Designing a nanobody against archaeal elongation factor 1-beta

The starting design is a 122-residue nanobody modelled against elongation factor 1-beta from a Candidatus Bathyarchaeota archaeon, with its CDR loops on the target's strands and its framework against a neighbouring stretch. All structures and outcomes here are computer predictions, with no binding measured.

Target sequence: MPAMRRSNYLAMRKMPRLRPTLQMSKVRLHRTIEKIQLTKVLVSIKIFPSDTTTDMNVLKDKVRKTLEGKASIYKYEEEPVAFGLVALIAHVLVPEEVQGRMDEVEDLLKQTDGVSEVQVMVSRRIA

Starting nanobody: QVQLVETGGGLVQAGGSLRLSCAASGNNIHVETMGWYRQAPGKQRELVAAISFSGSTDYADSVQGRFTISRDNAKNAVYLQMNSLTPEDTAVYFCNALIYPFDEDITPEEYWGQGTQVTVSS

Numbering is sequential along each chain, without an antibody scheme. Binder His30 and Phe102 lie against target Ser72 and Leu93, and binder Glu32 and Tyr100 meet target Lys40. Each mutant is compared with the parent sequence, the best design so far.

1. Problem: What does changing binder threonine 33 to glutamine, in CDR1, do? Solution: It is predicted to be harmful, so the parent sequence stays. Threonine only grazes target Thr32, Ile36 and Leu38. A longer polar side chain may fit poorly there, but the mutant has no reliable pose to show it.

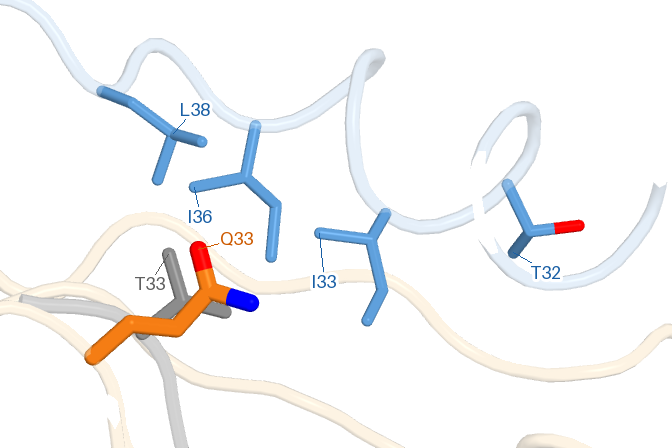
Threonine 33 to glutamine near target Thr32, Ile33, Ile36 and Leu38, with the old side chain gray, the new orange and target residues blue. In every panel, a dashed line is a polar contact in that particular model; the text counts only contacts that most of the models share.

2. Problem: What about shortening CDR1 glutamate 32 to aspartate? Solution: Predicted affinity increases, and this becomes the parent sequence. Aspartate keeps the salt bridge to target Lys40, gives up packing on Leu38 and Lys40, and in a shifted pose no longer sits near the target's negative Glu97. The shorter acid may simply fit this site better.

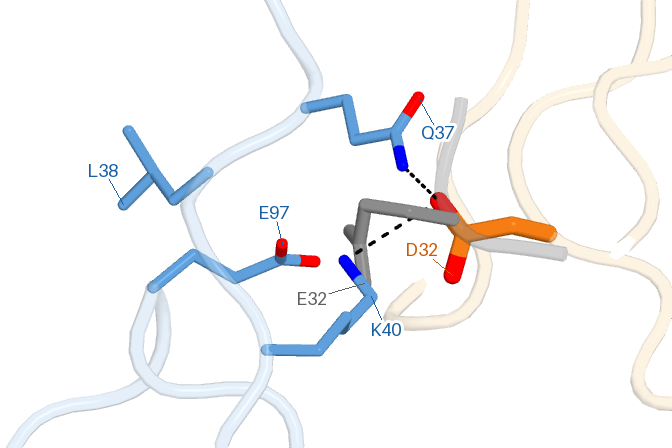
Glutamate 32 to aspartate, with target Gln37, Leu38, Lys40 and Glu97.

3. Problem: How does CDR3 take proline 108 to arginine with glutamate 109 to arginine? Solution: Predicted binding is improved, and both are kept. Proline merely brushes target Ala127, whereas the long Arg108 hydrogen-bonds to its backbone and packs against target Gln37. Position 109 has no lasting contact either way. The pose shifts, bringing framework Tyr37 onto target Ile33, and the credit cannot be divided.

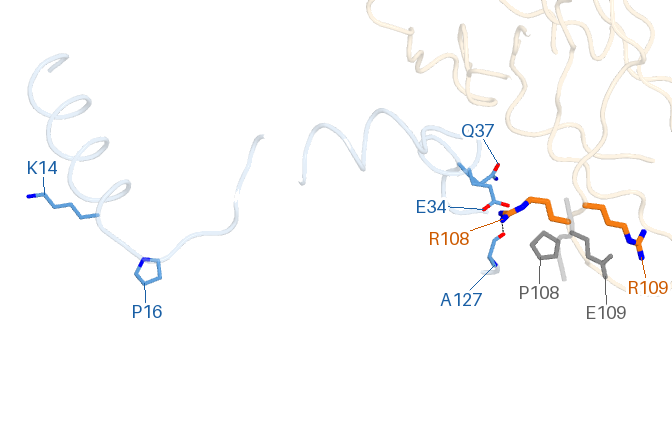
Proline 108 and glutamate 109 to arginine, with target Glu34, Gln37 and Ala127.

4. Problem: What follows from CDR2 serine 54 to alanine with CDR3 phenylalanine 102 to leucine? Solution: The mutant is predicted to bind worse and is dropped. Alanine, like serine, touches target Glu97. Phenylalanine spans target Ser72, Ile73, Tyr74 and Leu93, but leucine reaches only Tyr74, suggesting that these strands suit a flat ring.

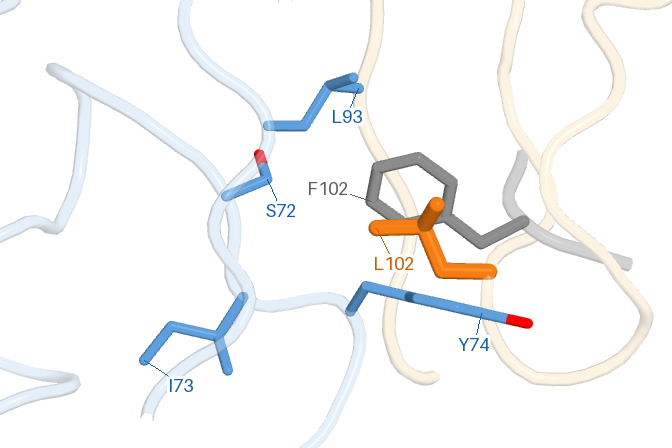
Phenylalanine 102 to leucine, with target Ser72, Ile73, Tyr74 and Leu93.

5. Problem: What if binder aspartate 32 returns to glutamate, alongside CDR3 aspartate 105 to glutamate? Solution: Predicted affinity decreases sharply, and neither is kept. Glu32 retains the salt bridge to target Lys40 but loses the hydrogen bond that aspartate now makes to target Gln37. Position 105 loses a faint touch on target Tyr74. The result agrees with a preference for the shorter acid at 32.

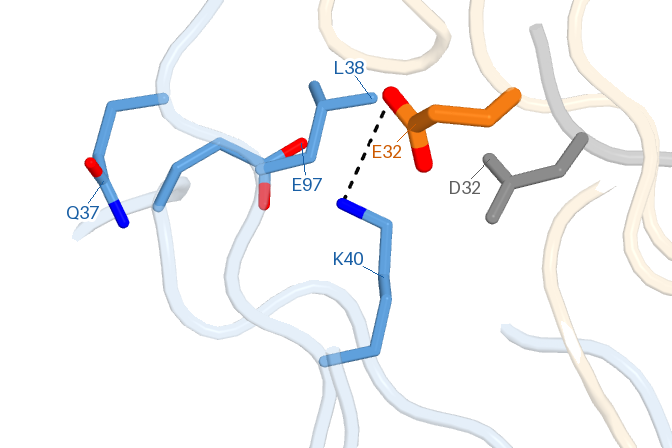
Aspartate 32 to glutamate, with target Gln37, Leu38, Lys40 and Glu97.

6. Problem: How do leucine 98 to phenylalanine and phenylalanine 102 to tryptophan, both in CDR3, fare? Solution: They are predicted to be very harmful and are discarded. Leu98 rests on the target helix at Ile33 and Glu34, and on Gln37; phenylalanine holds none of these. Trp102 keeps target Tyr74 and Leu93 but loses Ser72 and Ile73. The pose moves, perhaps to accommodate the bulk.

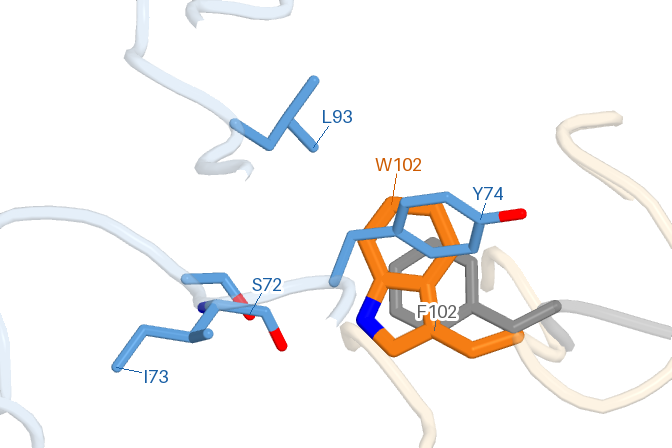
Phenylalanine 102 to tryptophan, with target Ser72, Ile73, Tyr74 and Leu93, the old binder overlaid on the new pose.

7. Problem: What happens when binder aspartate 32 to glutamate joins phenylalanine 102 to leucine? Solution: Predicted binding is greatly reduced, so the parent sequence stands. No trustworthy pose emerges. The contacts with target Gln37 and the Ser72 strand may suffer together, as each does in earlier mutants.

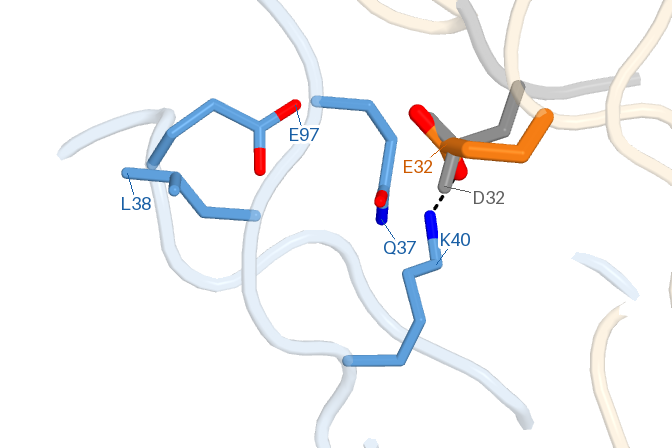
Aspartate 32 to glutamate, with target Gln37, Leu38, Lys40 and Glu97.

8. Problem: What comes of CDR2 aspartate 58 to asparagine with CDR3 arginine 108 to lysine? Solution: The pair is predicted to diminish binding and is dropped. Neutral asparagine loses the salt bridge to target Arg31. Lysine keeps arginine's charge but loses its packing on target Gln37 and its hydrogen bond to Ala127. The pose shifts, and either loss could matter.

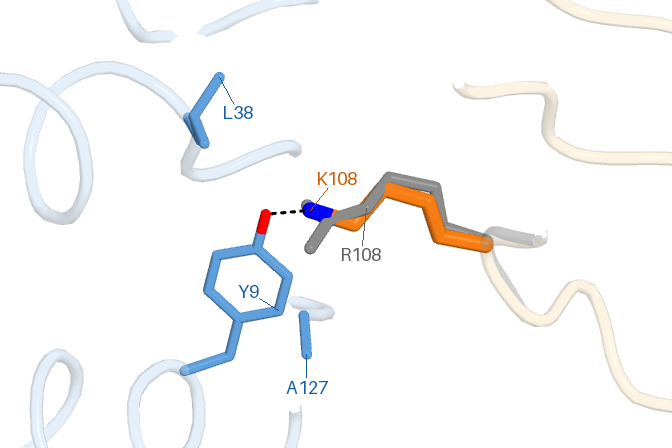
Arginine 108 to lysine, with target Tyr9, Leu38 and Ala127, the old binder overlaid on the new pose.

9. Problem: What is the effect of CDR2 phenylalanine 53 to tryptophan with CDR3 isoleucine 106 to leucine? Solution: This mutant is predicted to bind better and becomes the parent sequence. Phenylalanine touches target Lys70 and Pro95, while tryptophan spreads over Lys40, Ala71, Ser72, Leu93, Val94 and Pro95. Leu106 keeps target Tyr74 but loses Leu42 and Ile126. The broader ring is the likelier source of the gain, though it is not tested alone.

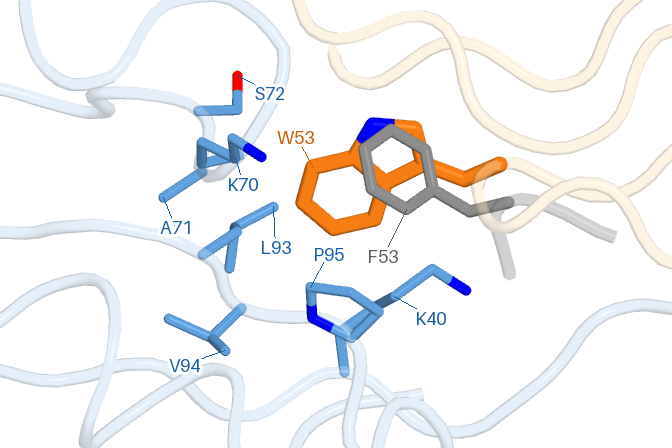
Phenylalanine 53 to tryptophan, with target Lys40, Lys70, Ala71, Ser72, Leu93, Val94 and Pro95.

10. Problem: How about CDR1 aspartate 32 to asparagine with CDR2 serine 56 to tryptophan? Solution: Predicted affinity decreases steeply, and both are rejected. Asparagine hydrogen-bonds to target Lys40 but cannot form the salt bridge. Trp56, like serine, only skims the surface near target Ile36. The mutant seems to surrender a charge pair for unused bulk.

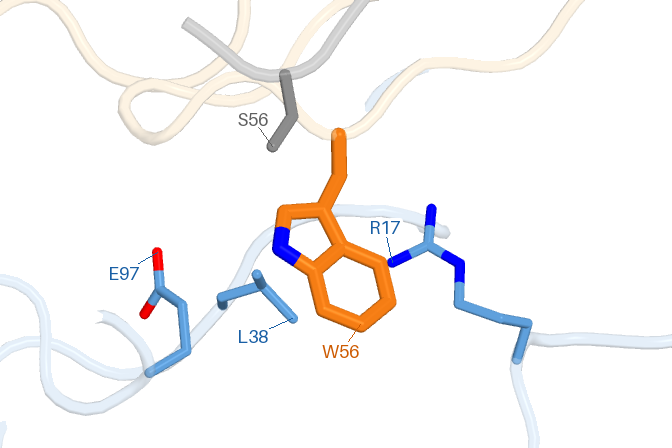
Serine 56 to tryptophan, with target Arg17, Leu38 and Glu97.

11. Problem: What do CDR2 serine 52 to methionine and CDR3 leucine 106 to tryptophan do? Solution: Predicted binding is reduced, leaving the parent sequence in place. Ser52 grazes target Ile36 and Leu38, whereas methionine lies against Glu97. Trp106 adds target Leu42, Leu93 and Ile126 to Tyr74. However, binder Tyr37 and Ala50 lose their packing on target Ile33, which may outweigh those additions.

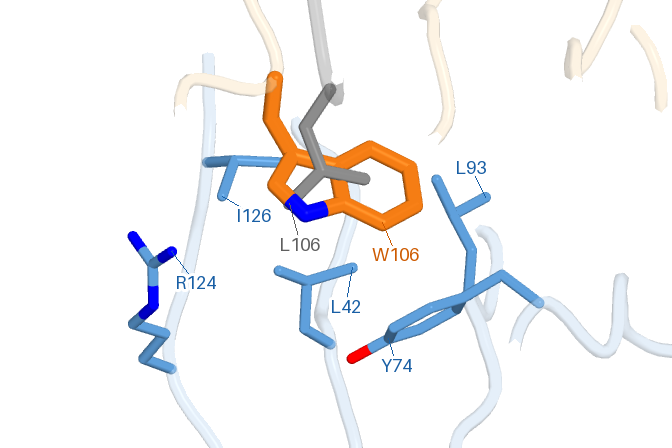
Leucine 106 to tryptophan, with target Leu42, Tyr74, Leu93 and Ile126.

12. Problem: What results from CDR1 histidine 30 to glutamine with CDR3 arginine 108 to tyrosine? Solution: The pair is predicted to diminish binding greatly and is discarded. His30 packs on target Ser72 and Leu93 and hydrogen-bonds to Ser72, while Arg108 bonds to target Gln37 and Ala127. The mutant's placement is too uncertain to show which loss matters.

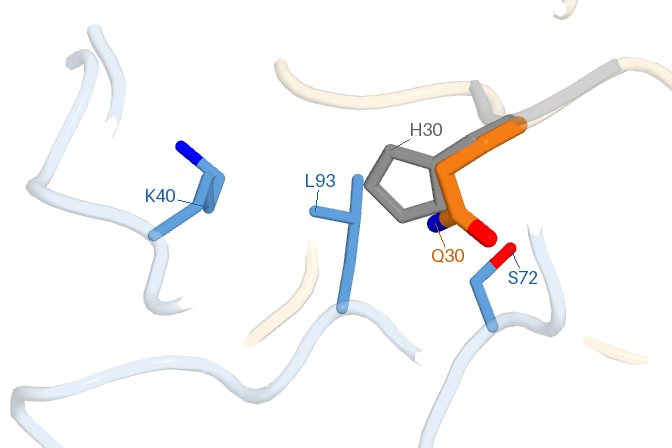
Histidine 30 to glutamine, with target Lys40, Ser72 and Leu93, the mutant overlaid on the parent's pose.

13. Problem: And binder tryptophan 53 to threonine with arginine 108 to asparagine? Solution: The mutant is predicted to bind far worse and is dropped. Again there is no dependable pose. Threonine is probably too small for the patch between target Lys40 and Pro95, and asparagine may fall short of Ala127.

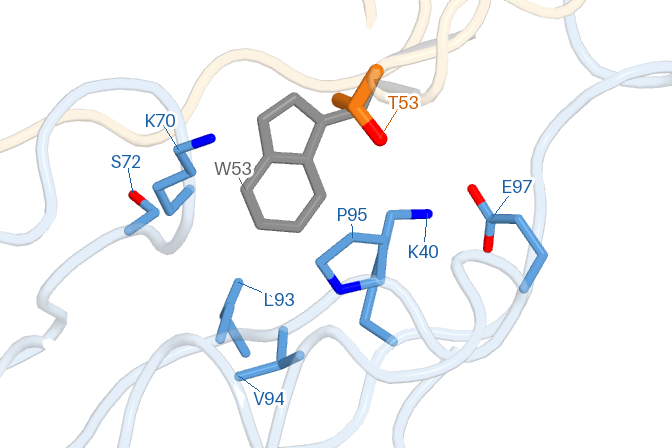
Tryptophan 53 to threonine, with target Lys40, Ser72, Leu93, Val94 and Pro95, the mutant overlaid on the parent's pose.

14. Problem: How does the binder take CDR1 glycine 35 to leucine with CDR2 serine 54 to methionine? Solution: Predicted binding is much reduced, and neither is kept. Gly35 lightly touches target Ile33, but leucine finds no stable contact, and binder Thr33 and Tyr37 lose Ile33 as the pose shifts. Met54 trades serine's hydrogen bond to target Glu97 for packing on Pro95. The target helix may need the space glycine leaves.

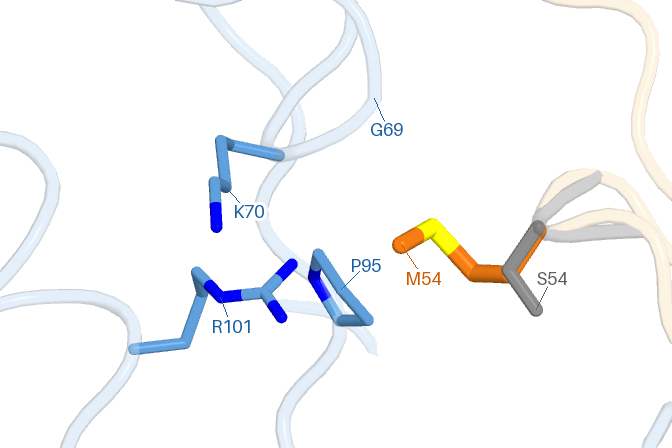
Serine 54 to methionine, with target Gly69, Lys70 and Pro95, the old binder overlaid on the new pose.

15. Problem: What about CDR1 threonine 33 to isoleucine with CDR2 aspartate 58 to methionine? Solution: They are predicted to be harmful and are set aside. Both positions still pack on target Ile36, but binder position 33 loses target Ile33. The pose shifts, and binder Trp53 slides off target Lys40 and Ser72. The more hydrophobic side chains apparently add no useful packing.

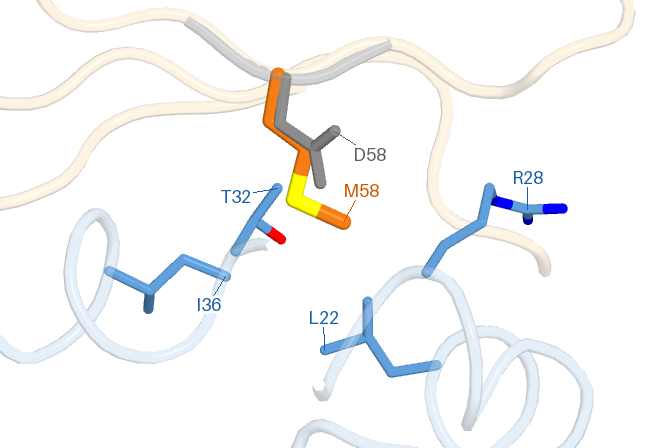
Aspartate 58 to methionine, with target Arg28, Thr32 and Ile36, the old binder overlaid on the new pose.

16. Problem: What follows from aspartate 105 to glutamate with glutamate 110 to asparagine, both in CDR3? Solution: The pair is predicted to boost binding and is carried forward. Neither original residue has a lasting target contact, nor does Glu105. Asn110, however, hydrogen-bonds to target Glu34, and binder Asp32, Thr33 and Leu98 gain contacts with target Gln37. A neutral amide plausibly suits Glu34 better than another acid.

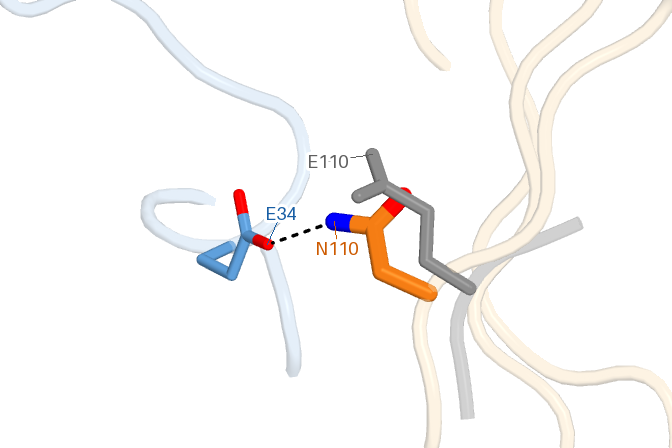
Glutamate 110 to asparagine, with target Glu34.

17. Problem: How do binder tryptophan 53 to tyrosine and phenylalanine 102 to leucine fare together? Solution: Predicted affinity decreases markedly, so the parent sequence stays. Of tryptophan's broad patch, tyrosine retains only target Pro95. Leu102 keeps target Tyr74 but loses Ile73. Shrinking both side chains probably leaves too little surface against the strands.

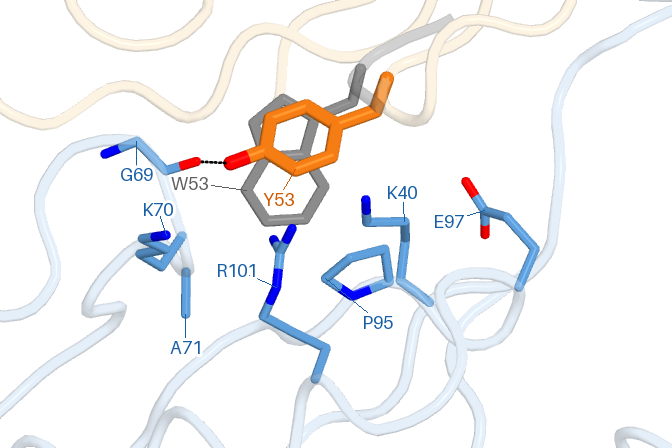
Tryptophan 53 to tyrosine, with target Lys40, Ala71, Pro95 and Glu97.

The best design is mutant 16, with a confidently modelled interface and far better predicted binding than the start. It carries Asp32, Trp53, Glu105, Leu106, Arg108, Arg109 and Asn110.

Final nanobody: QVQLVETGGGLVQAGGSLRLSCAASGNNIHVDTMGWYRQAPGKQRELVAAISWSGSTDYADSVQGRFTISRDNAKNAVYLQMNSLTPEDTAVYFCNALIYPFDEELTRRNYWGQGTQVTVSS

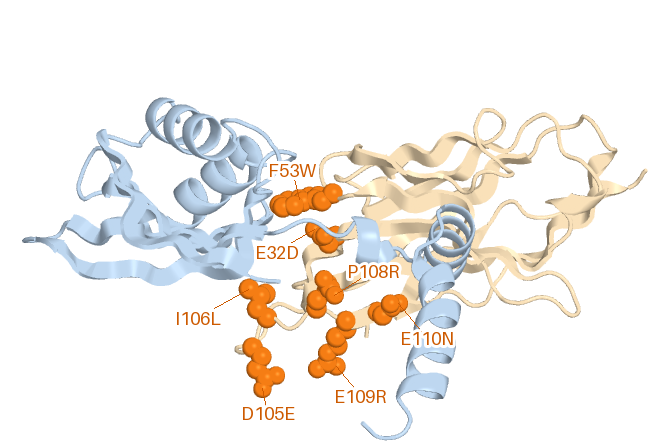
The whole final complex, target pale blue and binder pale orange, with side chains that differ from the start as orange spheres.

Against this target, the predictions favor rings on the strands: binder Trp53 across target Leu93 to Pro95, Phe102 on Ile73 and Tyr74, His30 on Ser72, and Tyr100 on Lys40 and Ile126, with aliphatic Leu106 alongside. Around the target helix at Ile33 and Ile36, they favor keeping binder Thr33, Gly35, Tyr37, Ala50 and Leu98.

Among polar contacts, they favor a short acid at binder position 32 for target Lys40 and Gln37, Ser54 for Glu97, Arg108 against Gln37, and Asn110 for Glu34. They disfavor lengthening or neutralizing Asp32, shrinking Trp53, replacing Phe102 with leucine or tryptophan, and adding bulk against the helix. Only positions 32 and 33 are ever mutated alone, so the other preferences are inferred from paired mutations and modelled contacts.